# Side-chain edits to a nanobody against bacteriophage Gp15

Target, the Gp15 protein of a Bacillota bacteriophage: MFNVLLDKLPTEYEGFPIDSDFQTGIQLWQILEDETLSNYEKNEMCRELLFLDKDEEGNPIELPDIGVALKGVQWFLSEWYKDRTDGEDNSRVMDYDIDQWRIYSAFRTQYGINLNTDKLHFWEFMGLLNTLNECAFTRIAGIRQQKFTKNMSQDERKALKKIKERYALAEEEENSDADEEAIDTFMKYVKQGN

Starting binder, a nanobody: QVQLQESGGGLVQAGGSLRLSCAVSGSTVSDYNMDWYRQAPGKQRELVASLSKDGKTDYADSVKGRFTITRDNAKNTVYLQMNSLKPEDTAVYYCHAWRLSRGFFPMFNMYWGQGTQVTVSS

In the starting complex, the binder's CDR3 loop lay across target helices bearing Trp29, Leu32 and Leu70 to Ser78, and reached the target loop from Trp80 to Val93. CDR1, CDR2 and the framework met target Asn39, Tyr40, Asn43 and Asp65 to Gly67. Residues are numbered sequentially along each chain, and all edits are to the binder. The complexes were modeled, so every structure and binding outcome here is a prediction rather than a measurement.

## Trial 1

Asn33Gly/Arg102Ile was predicted to impair binding relative to the starting design, which remained the current lead. Binder Arg102 had formed a salt bridge with target Glu33, though close to the like-charged target Arg92. Isoleucine packed against both and made a backbone hydrogen bond to Arg92, but could not pair charges. Binder Gly33 lost a faint contact with target Asn39. Either edit may have been responsible.

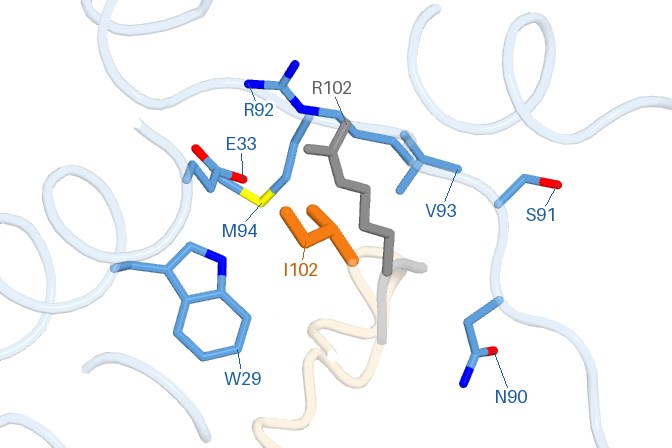
Arg102Ile near target Glu33 and Arg92, with the old side chain gray, the new one orange and target residues blue. Dashes in these pictures mark polar contacts in a single prediction; the discussion ignores those that don't recur across predictions.

## Trial 2

Asp35Asn/Ser52Gln/Phe108Lys/Tyr111Arg was far inferior by the score and gave no reliable pose. In the current lead, binder Asp35 and Tyr111 hydrogen-bonded to target Asn39 and Asp86, respectively, while Phe108 rested on target Leu32, Val73 and Gln74. A charged lysine plausibly suited that largely nonpolar patch poorly, but its effect was not isolated.

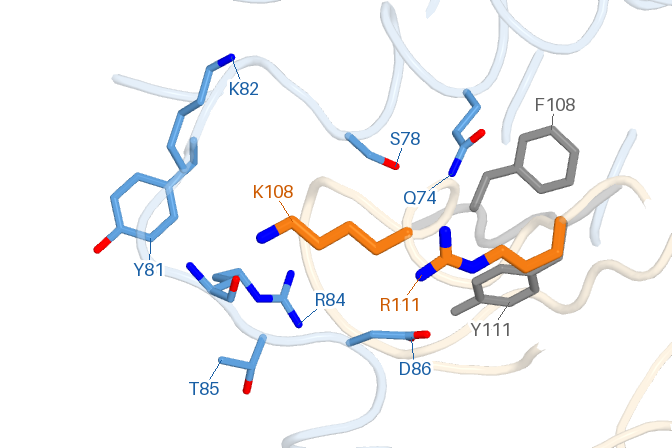
Phe108Lys and Tyr111Arg laid onto the earlier pose, near target Gln74, Ser78 and Asp86.

## Trial 3

Gly103Pro alone was expected to hurt severely, and the complex could not be modeled with confidence. Binder Gly103 had made a backbone hydrogen bond with target Ser91. Proline lacks an amide hydrogen and restricts the backbone, so it may have kept CDR3 from fitting against this target loop.

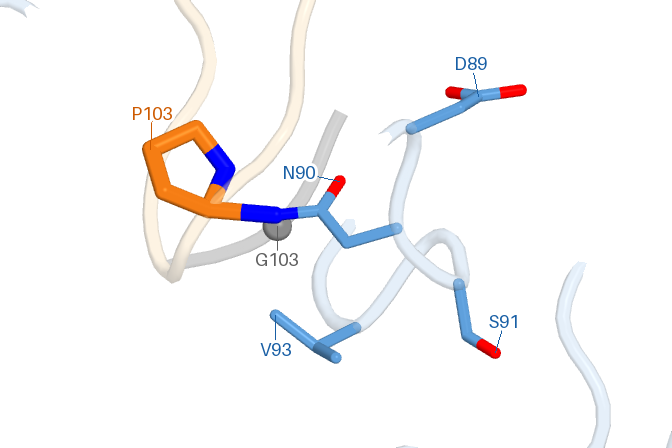
Gly103Pro beside target Asn90, Ser91 and Val93.

## Trial 4

Gly103Ile/Phe105Tyr was also predicted to be very harmful, with no dependable pose. Binder Phe105 had packed against target Trp80, Tyr81 and Asn130. Its added hydroxyl, or the branched side chain at binder position 103, may have crowded the interface.

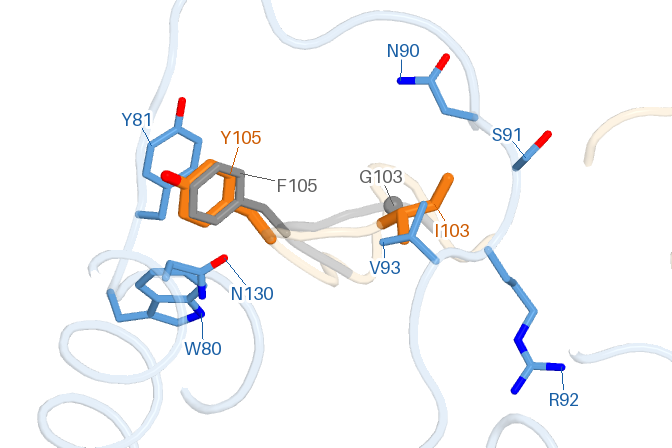
Phe105Tyr and Gly103Ile near target Trp80, Tyr81, Ser91 and Asn130.

## Trial 5

Arg102Gly/Phe104Leu was predicted to improve binding and became the current lead. Binder Gly102 gave up the salt bridge to target Glu33 and only grazed the target loop. Binder Leu104 kept its contact with target Val93 and traded target Ala141 for Phe137. Relief of repulsion from target Arg92 cannot be the whole explanation, since the variant in trial 1 also removed that charge. Glycine's flexibility or leucine's fit may have mattered.

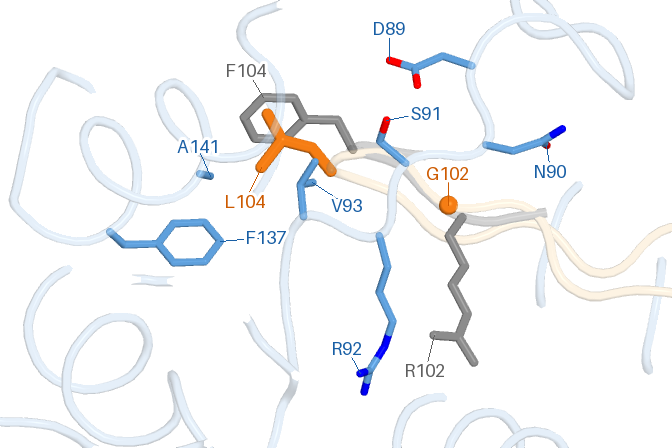
Arg102Gly and Phe104Leu near target Arg92, Val93, Phe137 and Ala141.

## Trial 6

Met110Asn was expected to enhance affinity and was carried forward. In this CDR3 position, methionine had simply packed against target Leu70, Lys71 and Gln74. Asparagine still touched Leu70 and hydrogen-bonded to its backbone and to Gln74, while the binder backbone bonded to Lys71 and Gln74. A short amide apparently suited the polar groups of this helix. Framework Gln44 and Arg45 also gained hydrogen bonds to the target.

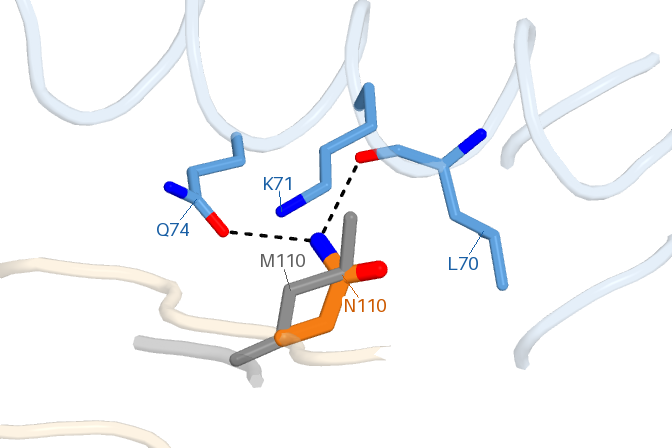
Met110Asn against target Leu70, Lys71 and Gln74.

## Trial 7

With Gly102Met/Pro106Ile/Phe108Leu/Asn110Phe, binding was predicted to be greatly impaired, and no trustworthy pose emerged. The edits removed the hydrogen-bonding amide of binder Asn110, the ring of Phe108, and Pro106, which had rested on target Trp29 and Met126. Their individual costs could not be separated.

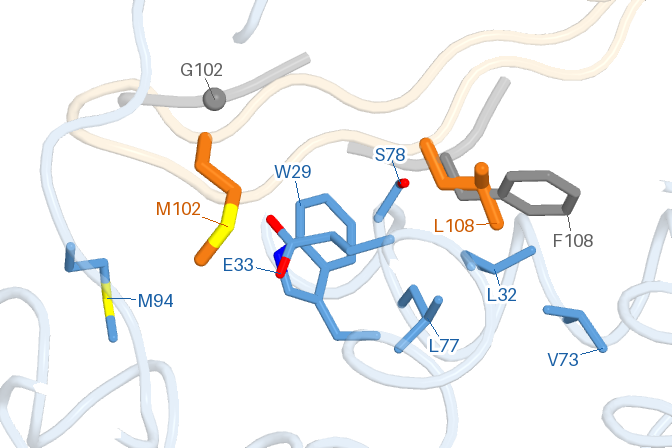
Phe108Leu and Gly102Met near target Trp29, Leu32, Glu33 and Val73.

## Trial 8

Gly102Arg/Met107Gly/Asn109Ser/Asn110Asp was inferior to the current lead by the score. Binder Arg102 regained its salt bridge to target Glu33, again beside target Arg92, and Ser109 hydrogen-bonded to target Asp86. However, Gly107 lost methionine's packing on target Ser78, Arg84 and Thr85. Binder Asp110, whose carboxylate cannot donate hydrogen bonds, lost the bond to the target Leu70 backbone. These losses may have outweighed the gains.

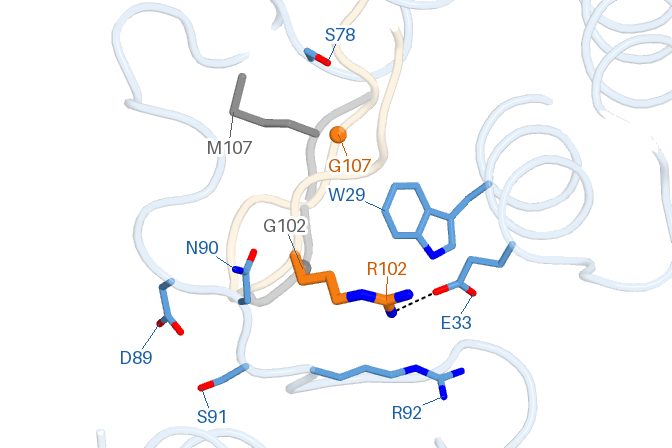
Gly102Arg and Met107Gly near target Glu33, Ser78 and Arg92.

## Trial 9

Pro106Thr/Phe108Ser was expected to reduce affinity sharply. Binder Thr106 only brushed target Trp29 and Leu77, while Ser108 lost the packing on target Leu32 and Val73 and the backbone bond to Ser78. Small polar side chains probably left this hydrophobic surface uncovered. Binder Arg99 also lost a salt bridge that it made with target Asp86 in the current lead.

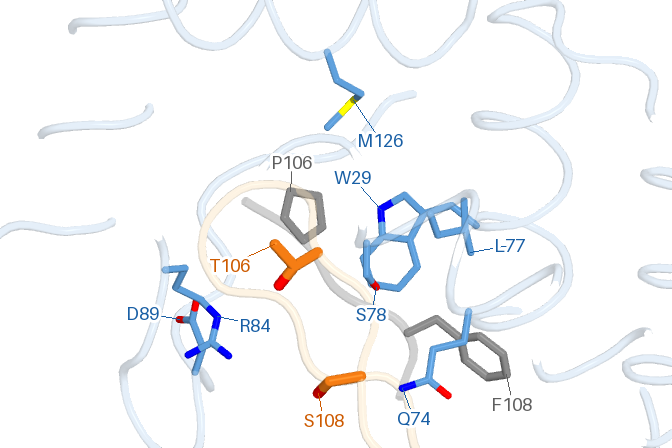
Phe108Ser and Pro106Thr near target Trp29, Gln74, Ser78 and Met126.

## Trial 10

Ser50Asp/Gly103Arg/Phe108Glu/Asn109Gly was far inferior by the score. Binder Asp50 gained a hydrogen bond to the target Tyr40 backbone, and Arg103 exchanged the bond to target Ser91 for packing on Val93. Binder Glu108 and Gly109 made only slight contact with target Gln74, abandoning the nonpolar patch and target Asp86, respectively. The result again suggested a need for Phe108, without isolating it.

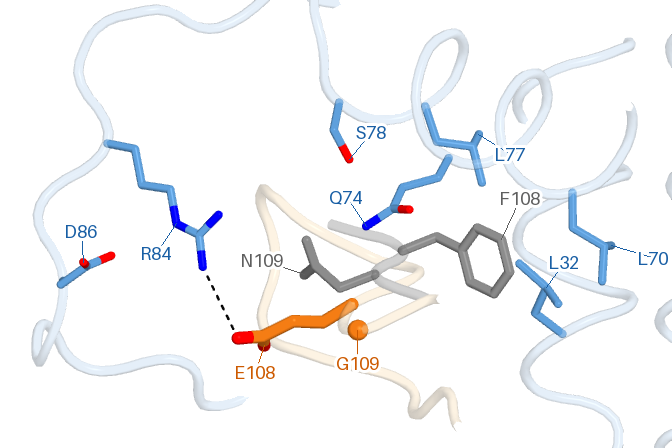
Phe108Glu and Asn109Gly near target Leu32, Gln74 and Asp86.

## Trial 11

Asp58Tyr/Phe105His was predicted to be harmless but no improvement, so it was not retained. In CDR2, Tyr58 replaced a hydrogen bond to target Ser38 with packing on target Tyr40. Binder His105 stayed on target Tyr81 but lost Trp80 and Asn130, and the salt bridge from binder Arg99 disappeared. Gains and losses may have offset each other.

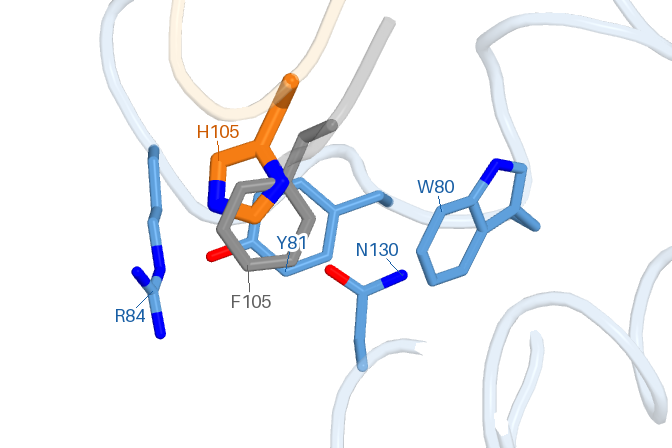
Phe105His near target Trp80, Tyr81 and Asn130.

## Trial 12

Asn33Asp/Ser52Lys/Trp98Gln/Leu100Ile was superior by the score and became the current lead. Binder Asp33 sat more closely on target Asn39. In CDR2, Lys52 reached the backbone of target Glu35 and Leu37, which serine had not, and formed hydrogen bonds despite the nearby target Lys42. Binder Gln98 traded tryptophan's packing on target Leu32, Asn39 and Lys42 for a hydrogen bond to Asn43. Binder Ile100 preserved leucine's contacts with target Trp29, Leu32 and Glu33. Better pairing with this polar region may explain the gain, though no edit can be credited alone.

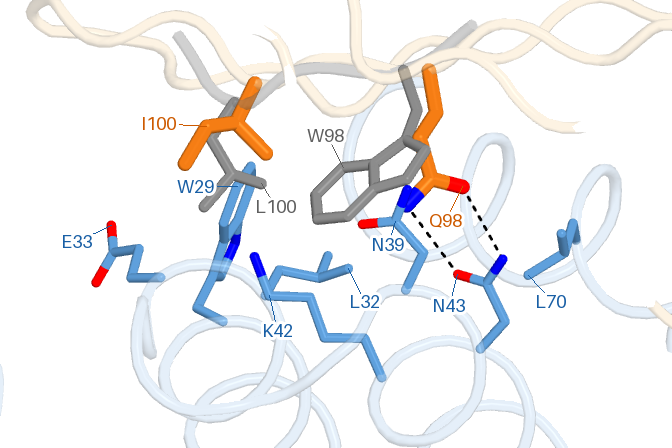
Leu100Ile and Trp98Gln near target Trp29, Leu32, Asn39 and Asn43.

## Trial 13

Asp33Val was expected to leave affinity about unchanged and was not kept. In this CDR1 position, valine packed against target Asn39 as aspartate had, suggesting that the negative charge was dispensable.

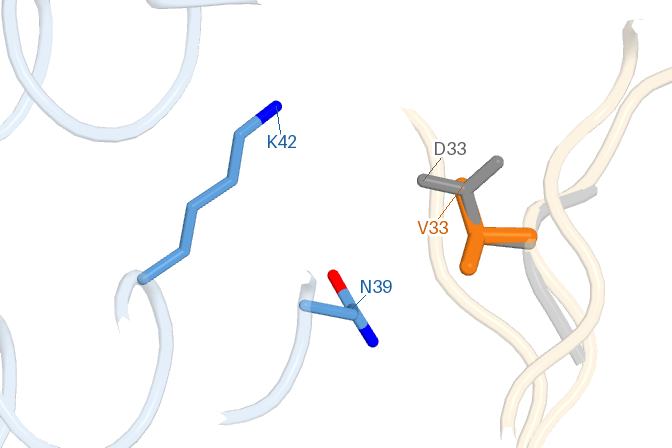
Asp33Val beside target Asn39 and Lys42.

## Trial 14

Arg99Phe was predicted to be harmful. Binder Arg99 had paired with target Asp86, whereas phenylalanine found no stable contact. Hydrogen bonds from binder Tyr32 to target Asp86 and from binder Gly102 to target Asp89 also disappeared. An aromatic ring probably suited this acidic loop poorly, although trial 11 had lost the salt bridge without a net penalty.

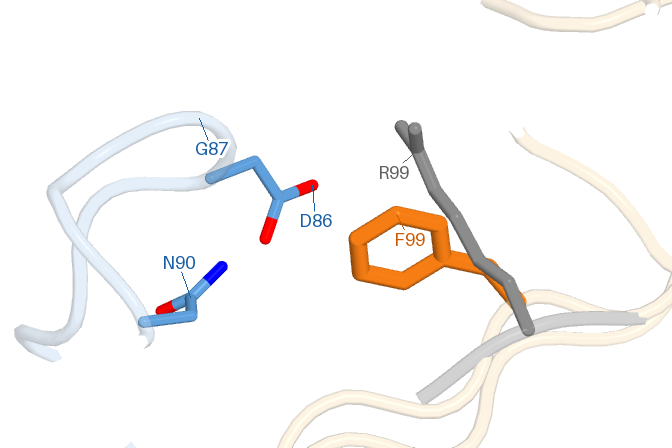
Arg99Phe near target Asp86, Gly87 and Asn90.

## Trial 15

Asp35Asn/Arg99Tyr/Ile100Tyr/Phe108Leu was expected to hurt substantially. Binder Asn35 kept the hydrogen bond to target Asn39, but Tyr99 lost the salt bridge and Tyr100 lost contact with target Glu33. Binder Leu108 still packed on target Leu32, Val73 and Gln74, yet no longer reached Trp29 or bonded to Ser78. Binder Gly102 and Gly103 also lost their backbone bonds to the target loop, suggesting a wider disturbance of CDR3.

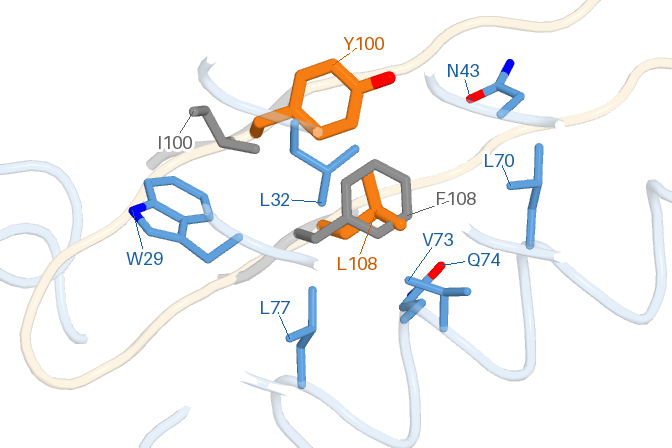
Phe108Leu and Ile100Tyr near target Trp29, Leu32 and Val73.

## Trial 16

Leu51Asn/Gly103Ser was predicted to make little difference and was not adopted. Binder Asn51 lost a marginal contact with target Asn39. Binder Ser103 replaced the bond to target Ser91 with hydrogen bonds to the backbone of target Val93 and Met94. These may have compensated for that loss and for the bonds to target Asp86 lost by binder Tyr32 and Arg99.

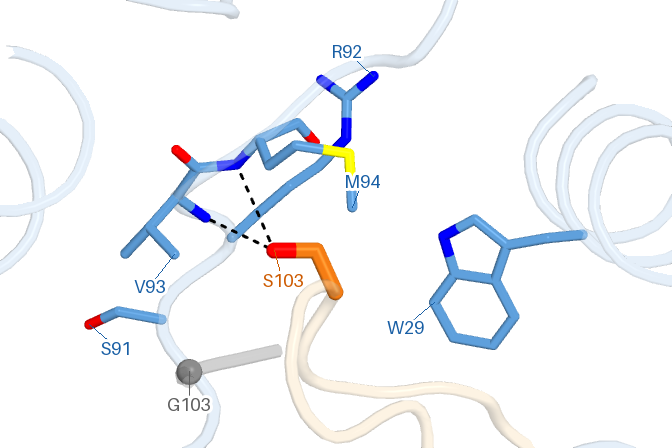
Gly103Ser near target Ser91, Val93 and Met94, with the old binder laid onto the new pose.

## What the predictions favor

The best design came from trial 12 and carried Asn33Asp/Ser52Lys/Trp98Gln/Leu100Ile/Arg102Gly/Phe104Leu/Met110Asn. It was far superior to the starting design by the score, and its interface was modeled with confidence.

Final binder: QVQLQESGGGLVQAGGSLRLSCAVSGSTVSDYDMDWYRQAPGKQRELVASLKKDGKTDYADSVKGRFTITRDNAKNTVYLQMNSLKPEDTAVYYCHAQRISGGLFPMFNNYWGQGTQVTVSS

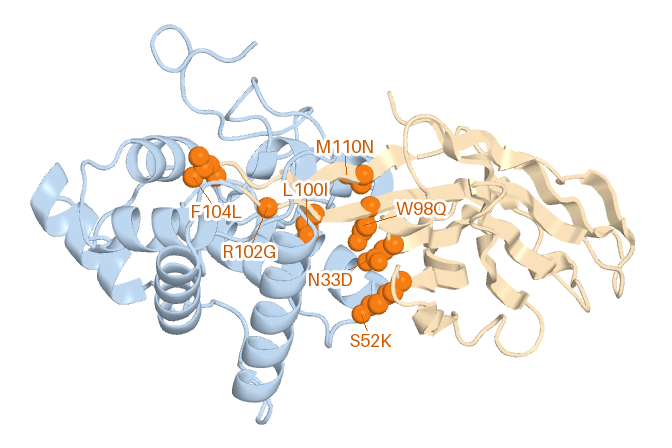
The final complex, with the target pale blue, the binder pale orange and side chains that differ from the start as orange spheres.

The predictions favored a hydrophobic CDR3 core. Binder Ile100, Pro106 and Phe108 covered the surface around target Trp29 and Leu32, while binder Phe105 met target Trp80 and Tyr81 and binder Met107 lay along target Ser78, Arg84 and Thr85. Every variant replacing Phe108 fared far worse, although each also carried other edits.

Around that core, the models favored polar partners. Single edits supported asparagine over methionine at binder position 110, facing target Leu70 and Gln74, and arginine over phenylalanine at 99, facing target Asp86. Binder Lys52 and Gln98, adopted as part of a group, supplied hydrogen bonds along the target stretch from Glu35 to Asn43. Binder position 33 accepted either aspartate or valine.

Beside the target loop around Ser91, the predictions favored small binder residues, with glycine at 102 and glycine or serine at 103. They argued against proline at 103 and aromatic residues at 99 and, less directly, against bulky side chains at 102 or 103 and small or charged ones at 108.